Engineer: The target is a bacterial DUF1499 domain-containing protein, possibly just one domain of it. What is the site like?

Analyst: It combines hydrophobic side chains and exposed loop backbone with a few charges. Nothing here is measured: every structure and outcome comes from a predictive model.

Engineer: The target sequence is MLVPVVSLAVQSALARPPATLGVVDGRLAACPQSPNAVSSQTDSSEHYLEPLTFTDEPAEAWQRLKRALAALPRTVVVTETEGYLHAEATSRLFRFVDDVEFLLDKRAKQIEFRSASRVGHSDLGVNRVRIESLRRAFETR

The starting 91-residue minibinder is QDEDEDERERRRERPVNISELIEIAKFAMAFVQLAAREDTSDEAIEAAFRRLLRFMREQGFDEDDAREVLRFLSRQLPPDDFERLIRRVFR

Co-folded model of the target and the binder:
């Protein structure tokens, strides 16, 4: 009983950021085949969620996104550059880390995203729930 | 009951101590062992899962925490066994 808990905690502590983080040719990384990610830039219906949309100035929408992120539990912005942001969301019990990325598209007035777990086969919908919670906060502020 | 009345305190996450993690893991493994038996009824599996969720809510854990426990369980089983378990629990 204790061994699986300790083993998981060690694995979580040793998980490192994937090399695929970031933007390549104006796009966030593709989703894995496993059901542990969501993205606004995928053809996979299983992983797809619509981008965040806005009608105000891009800079104001970006600040609104950051406020919505700050309201999420155990979520820390790790990297921010012009129009790109990477946050780490850490789970409460076993300290799983999910990487949440955002890419601003000023012309389309959209914010693209990717929210993906570092380890495991299935996230049981955690990344989808996170994005939908963020969307609600983003749209009502 | 008391947890439902204090949404503000729920938003202020409390630390999880190792004793709580061990008890959650014990419940989760017991649930998996029960669910893996061919002679266990769907009703018994559902009841055991509800007991796990109730225990977690009584300790101040929410639905996201419950999903995290299931993610943990999925790593302890072959994928096919986990899919069968999920179908029996969430049918």
């Amino acid at each position: 009983m204790l061994v699986p808990v300790v083993s998981l905690a060690v694995q979580s502590a040793l998980a490192r950021p994937p090399a695929t983080l970031g933007v390549v040719d104006g796009r966030l990384a593709a989703c894995p085949q496993s059901p542990n990610a969501v993205s606004s830039q995928t053809d996979s219906s299983e992983h797809y969620l619509e981008p965040l949309t806005f009608t105000d100035e891009p800079a104001e929408a970006w600040q609104r996104l950051k406020r919505a992120l700050a309201a999420l539990p155990r979520t820390v912005v790790v990297t921010e550059t012009e129009g790109y942001l990477h946050a780490e969301a850490t789970s409460r019990l076993f300290r799983f880390v999910d990487d949440v990325e955002f890419l601003l598209d000023k012309r389309a007035k959209q914010i693209e995203f990717r929210s993906a777990s570092r380890v495991g086969h299935s996230d049981l919908g955690v990344n989808r729930v996170r994005i939908e919670s963020l969307r609600r906060a983003f749209e009502t502020r | 009951q008391d947890e439902d009345e204090d949404e503000r305190e729920r938003r202020r996450e409390r630390p999880v101590n190792i004793s709580e993690l061990i008890e959650i893991a014990k419940f989760a493994m017991a649930f998996v062992q029960l669910a893996a038996r061919e002679d266990t009824s769907d009703e018994a599996i559902e009841a055991a899962f509800r007991r796990l969720l109730r225990f977690m809510r009584e300790q101040g854990f929410d639905e996201d925490d419950a999903r995290e426990v299931l993610r943990f369980l999925s790593r302890q089983l072959p994928p096919d066994d986990f899919e069968r378990l999920i179908r029996r629990v969430f049918r």

Does it bind better with I24F, M56W and F82Y? I24 and M56 graze target L93, and F82 rests on target L124.

Analyst: No, the prediction is worse, with no reliable placement on the target. All three side chains grow, so crowding is plausible.

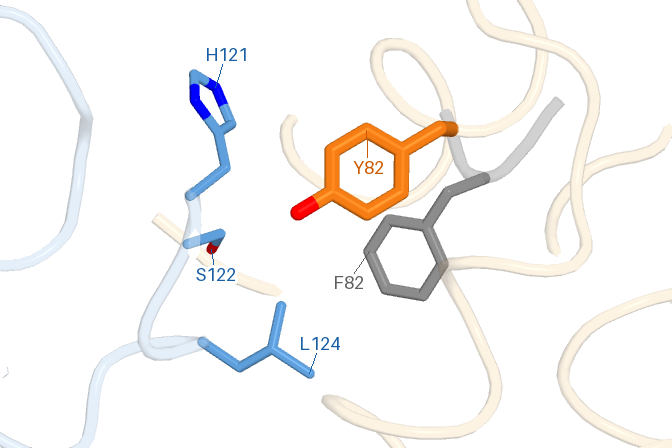
F82Y near target H121, S122 and L124, with the old side chain gray, the new one orange and target residues blue. Dashes in these pictures mark polar contacts in a single prediction; the text counts only contacts that most of the models share.

Engineer: Summarise the consequence of R75V. R75, in binder helix 4, lies against target L8 and F96.

Analyst: Greatly enhanced predicted binding, so this becomes the parent sequence. V75 packs against target F96 and V119, binder S74 gains hydrogen bonds to the backbone of target H121 and S122, and binder D65 reaches target L93. A compact hydrophobic group probably suits this greasy patch better than a long, charged one.

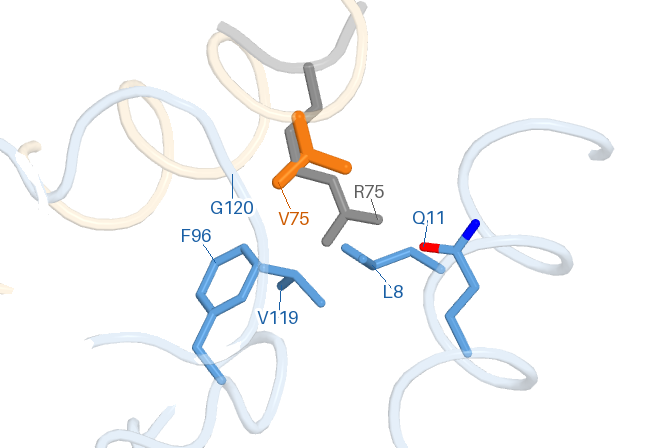
R75V with target L8, F96 and V119.

Engineer: What happens to affinity with E68I, P79Q and F82S? E68 hydrogen-bonds to target S91 and the backbone of R92, L93 and F94. P79 touches target H121, and F82 now touches target S122.

Analyst: Predicted affinity falls sharply, and no dependable complex emerges. Isoleucine cannot make those hydrogen bonds, but the other mutations may matter too.

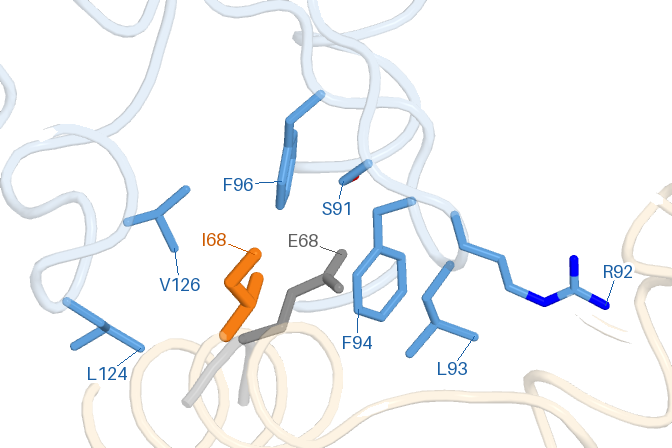
E68I with target S91, R92, L93 and F94.

Engineer: What if we go with E13Q, E68Q and F82R? Besides those contacts of E68 and F82, that changes E13's salt bridge to target R74.

Analyst: Modelled binding gets much weaker, and the pose is uncertain. Losing two acids and adding arginine may be unfavorable near target R74 and R92.

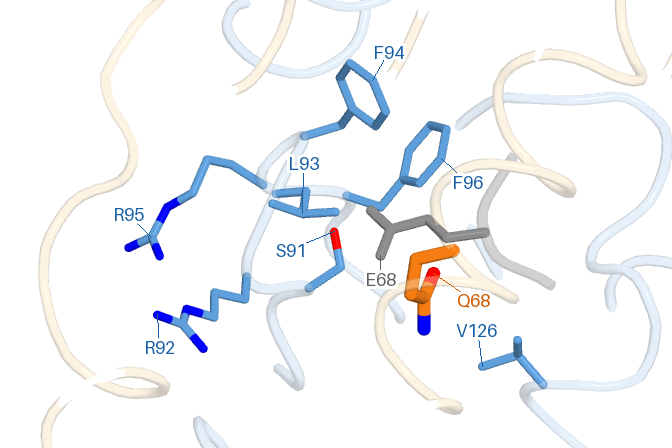
E68Q with target S91, R92 and F94.

Engineer: Is binding better with E13Q, L21Y and F82L? L21 sits on target L93 and F94, E13 pairs with target R74, and F82 meets target S122.

Analyst: No, it is predicted to be far worse. Y21 adds target V5, but Q13 loses the salt bridge, L82 only skims target S122, and binder E83 loses its hydrogen bond to target H121. Those losses likely outweigh the gain.

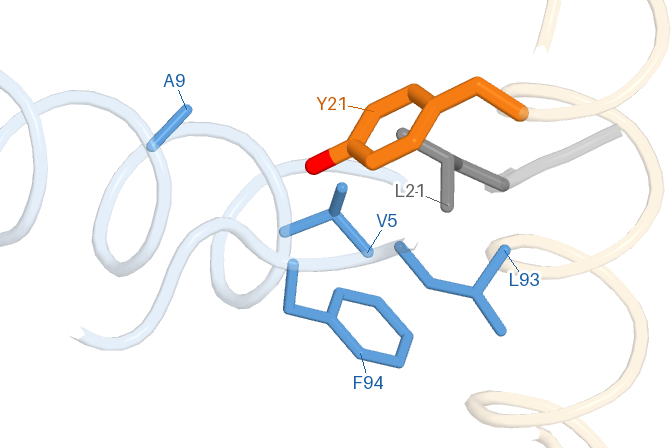
L21Y with target V5, L93 and F94.

Engineer: Summarise the E68P, R71M variant. E68 holds the target's S91–F94 loop. R71 forms a salt bridge with target D98, hydrogen-bonds to S117 and packs on F96, D123 and L124.

Analyst: Much reduced predicted binding, with no trustworthy pose. Proline may distort helix 4, and methionine cannot replace arginine's polar contacts.

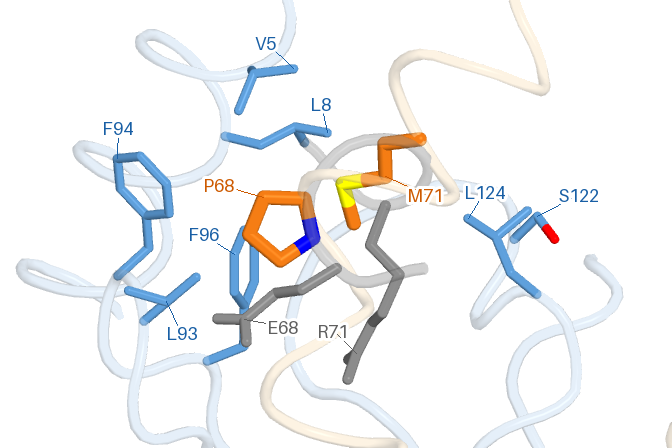
R71M and E68P with target L93, F94, F96 and L124.

Engineer: How does affinity respond to K26W and R71S? K26 touches target M1, and R71 bridges to target D98 and S117.

Analyst: Computed affinity falls. W26 still touches target M1, while S71 keeps only target D123. Serine is probably too short to reach the polar partners.

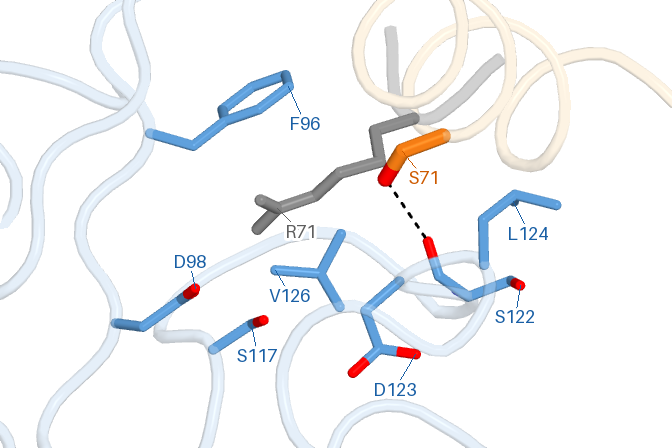
R71S with target D98, S117 and D123.

Engineer: What happens with E68A alone? E68 has those loop hydrogen bonds and also packs against target F96.

Analyst: Nothing really; predicted binding is roughly unchanged, and the parent sequence stays. A68 touches only target L93, which binder I24 now packs against too. So the hydrogen bonds appear dispensable, and their loss alone is unlikely to explain the earlier setbacks.

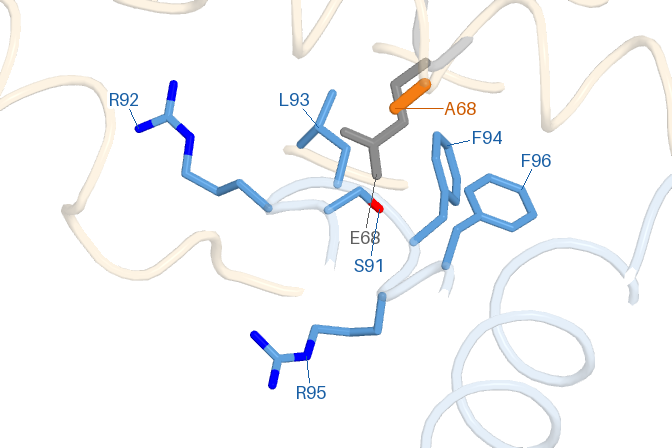
E68A with target S91, L93 and F94.

Engineer: Does it bind better with E13V and E68I, replacing the acids that meet target R74 and the S91 loop?

Analyst: No, far worse in the prediction, without a convincing pose. Since alanine is tolerated at 68, branched isoleucine may fit poorly, or the missing salt bridge may be responsible.

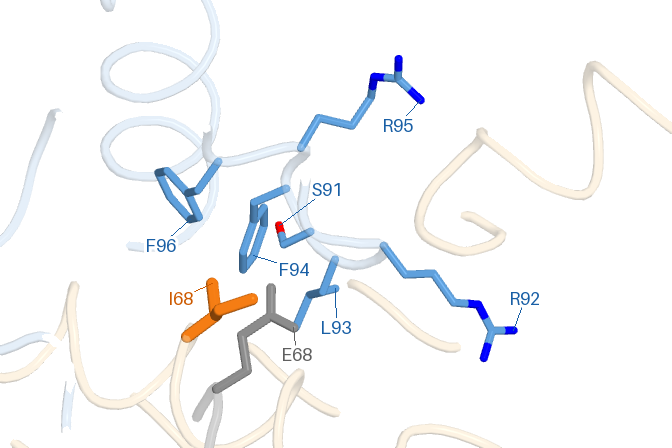
E68I with target S91, R92 and F96.

Engineer: Summarise R71K with P79L. R71 engages target D98 and S117, and P79 leans on target H121.

Analyst: Strongly reduced modelled binding. K71 hydrogen-bonds to the backbone of target V119 instead, and L79 has no lasting contact. Binder R67 and L70 stop packing on target L124, though binder I86 reaches it. Charge alone may not replace arginine's branched tip, but P79L could share the blame.

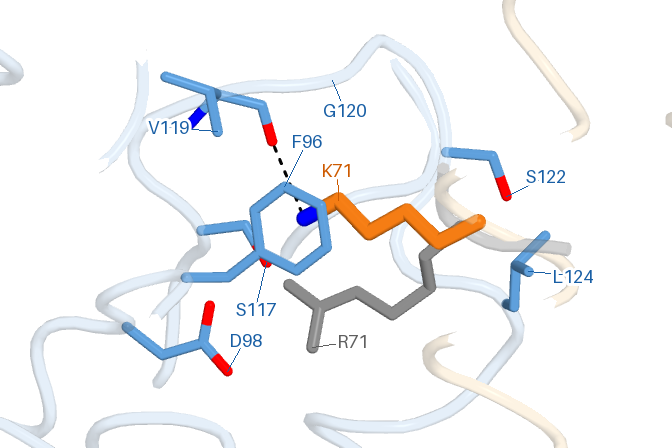
R71K with target D98, S117 and V119.

Engineer: What happens to affinity with S74E? S74 hydrogen-bonds to the backbone of target H121 and S122.

Analyst: Predicted affinity falls steeply. E74 keeps both bonds, but binder P79, F82 and E83 lose their contacts with those target residues. The longer side chain probably pushes helix 5 away from that loop.

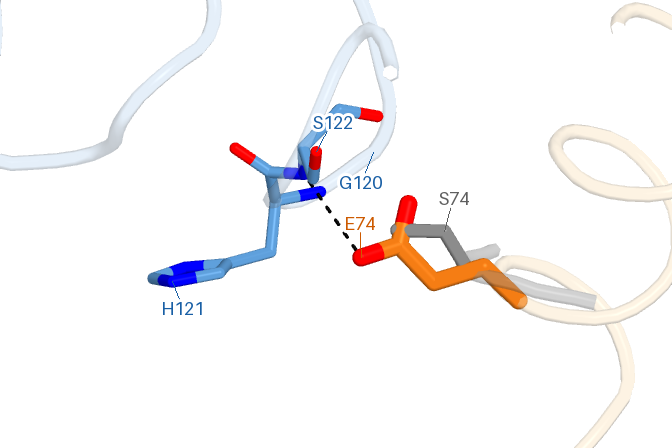
S74E with target G120, H121 and S122.

Engineer: And if we go with R12E, E68Y and Q76Y? R12 has no stable contact, E68 grips the target's S91 loop, and Q76 brushes target P4.

Analyst: Binding is expected to get much weaker, and the binder has no clear placement. Tyrosine may be too bulky at 68, though nothing isolates it.

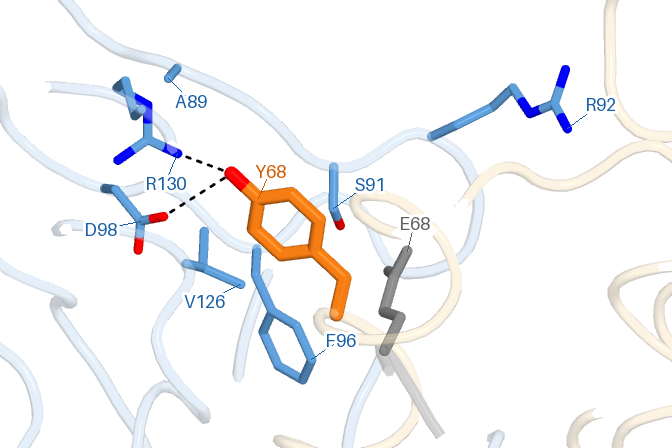
E68Y with target S91, R92 and F96.

Engineer: Is binding better with V16A, L21M and Q76K? V16 packs on target R92 and L93, L21 on target L93 and F94, and Q76 grazes target P4.

Analyst: No, the prediction is worse. A16 makes backbone hydrogen bonds with target R92 and R95, and M21 adds target A9. Binder D65 leaves target L93, and binder E68 leaves target F96. These mixed changes don't clearly explain the result.

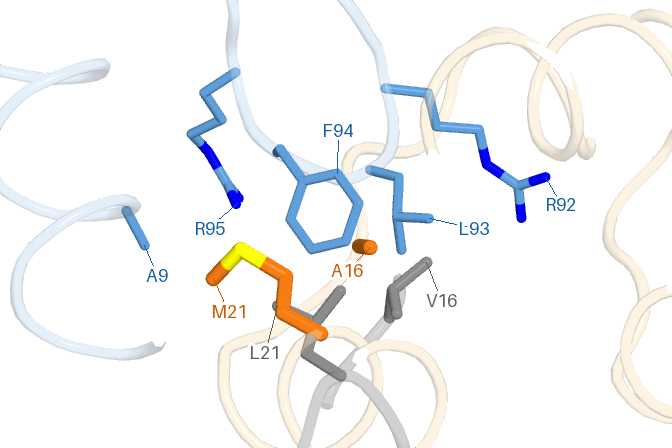
L21M and V16A with target A9, R92, L93 and R95.

Engineer: Summarise E68S with F72Q. E68 binds the target's S91 loop, and F72 nestles against target L8 and F94.

Analyst: Reduced predicted binding. S68 keeps a hydrogen bond to the backbone of target L93, and Q72 touches target L8, F94 and F96. A polar amide probably suits that hydrophobic cluster less well than phenylalanine.

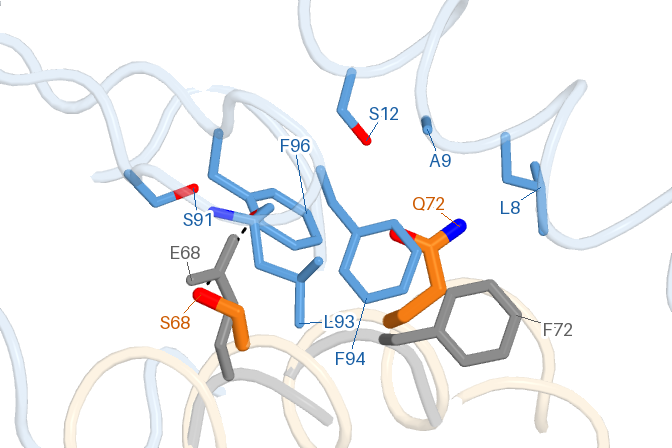
E68S and F72Q with target L8, L93, F94 and F96.

Engineer: What happens to affinity with D65E and E68D? D65 pairs with target R92 and touches L93, while E68 caps the target's S91 loop.

Analyst: Predicted affinity rises, making this the parent sequence. E65 keeps the salt bridge and adds packing on target R92. D68 retains the loop hydrogen bonds, and binder F72 gains target F96, though binder S74 loses its bond to target H121. The exchanged lengths may fit better, but neither mutation is tested alone.

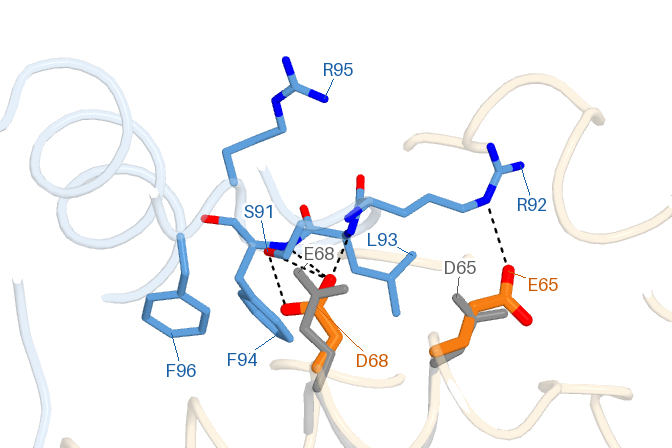
E68D and D65E with target S91, R92, L93 and F94.

Engineer: What if we go with A25T, A36R and Q76N? A25 touches target V5, A36 has no steady partner, and Q76 now skims target L8.

Analyst: Modelled binding improves, and these mutations carry forward. T25 brushes target F94, N76 brushes target V5, R36 has no steady partner either, and binder V16 leaves target L93. The contacts don't explain the gain.

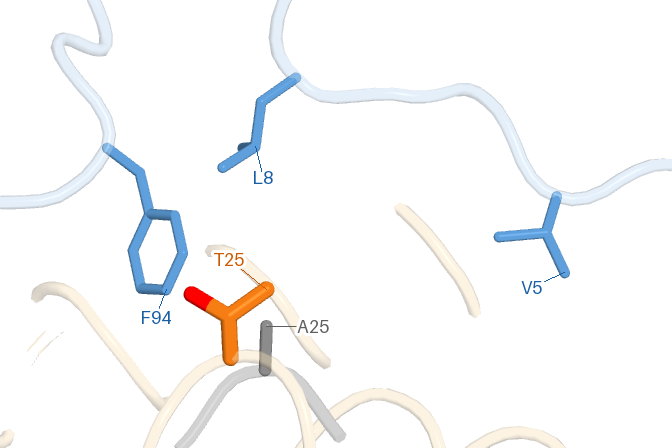
A25T with target V5, L8 and F94.

Engineer: Which design is best overall?

Analyst: That last variant, combining A25T, A36R, D65E, E68D, R75V and Q76N. It is predicted to bind far better than the start, with a confidently modelled interface. Its sequence is QDEDEDERERRRERPVNISELIEITKFAMAFVQLARREDTSDEAIEAAFRRLLRFMREQGFDEDEARDVLRFLSVNLPPDDFERLIRRVFR

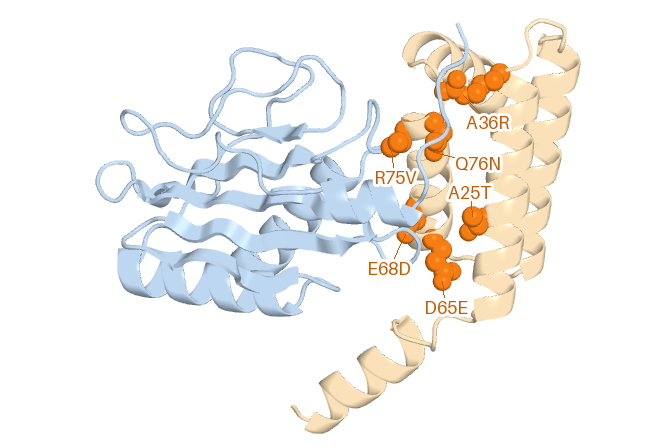
The final complex, with the target pale blue, the binder pale orange and side chains that differ from the start as orange spheres.

Engineer: So what does this target want from a binder?

Analyst: The predictions favor an interface carried by helix 4. They favor valine at binder position 75 and phenylalanine at 72 against the target's hydrophobic patch around F96, arginine at 71 for target D98 and S117, and a small serine at 74 beside target S122. Acids at binder 13 and 65 complement target R74 and R92, and aspartate at 68 fits the loop backbone, although alanine is tolerated. Binder P79, F82 and E83 cover the target's H121 loop.

The clearest things to avoid are arginine at 75 and glutamate at 74. The predictions also disfavor bulky neutral residues or proline at 68, and replacing E13, R71, F72, P79 or F82, though that evidence comes only from combined mutations.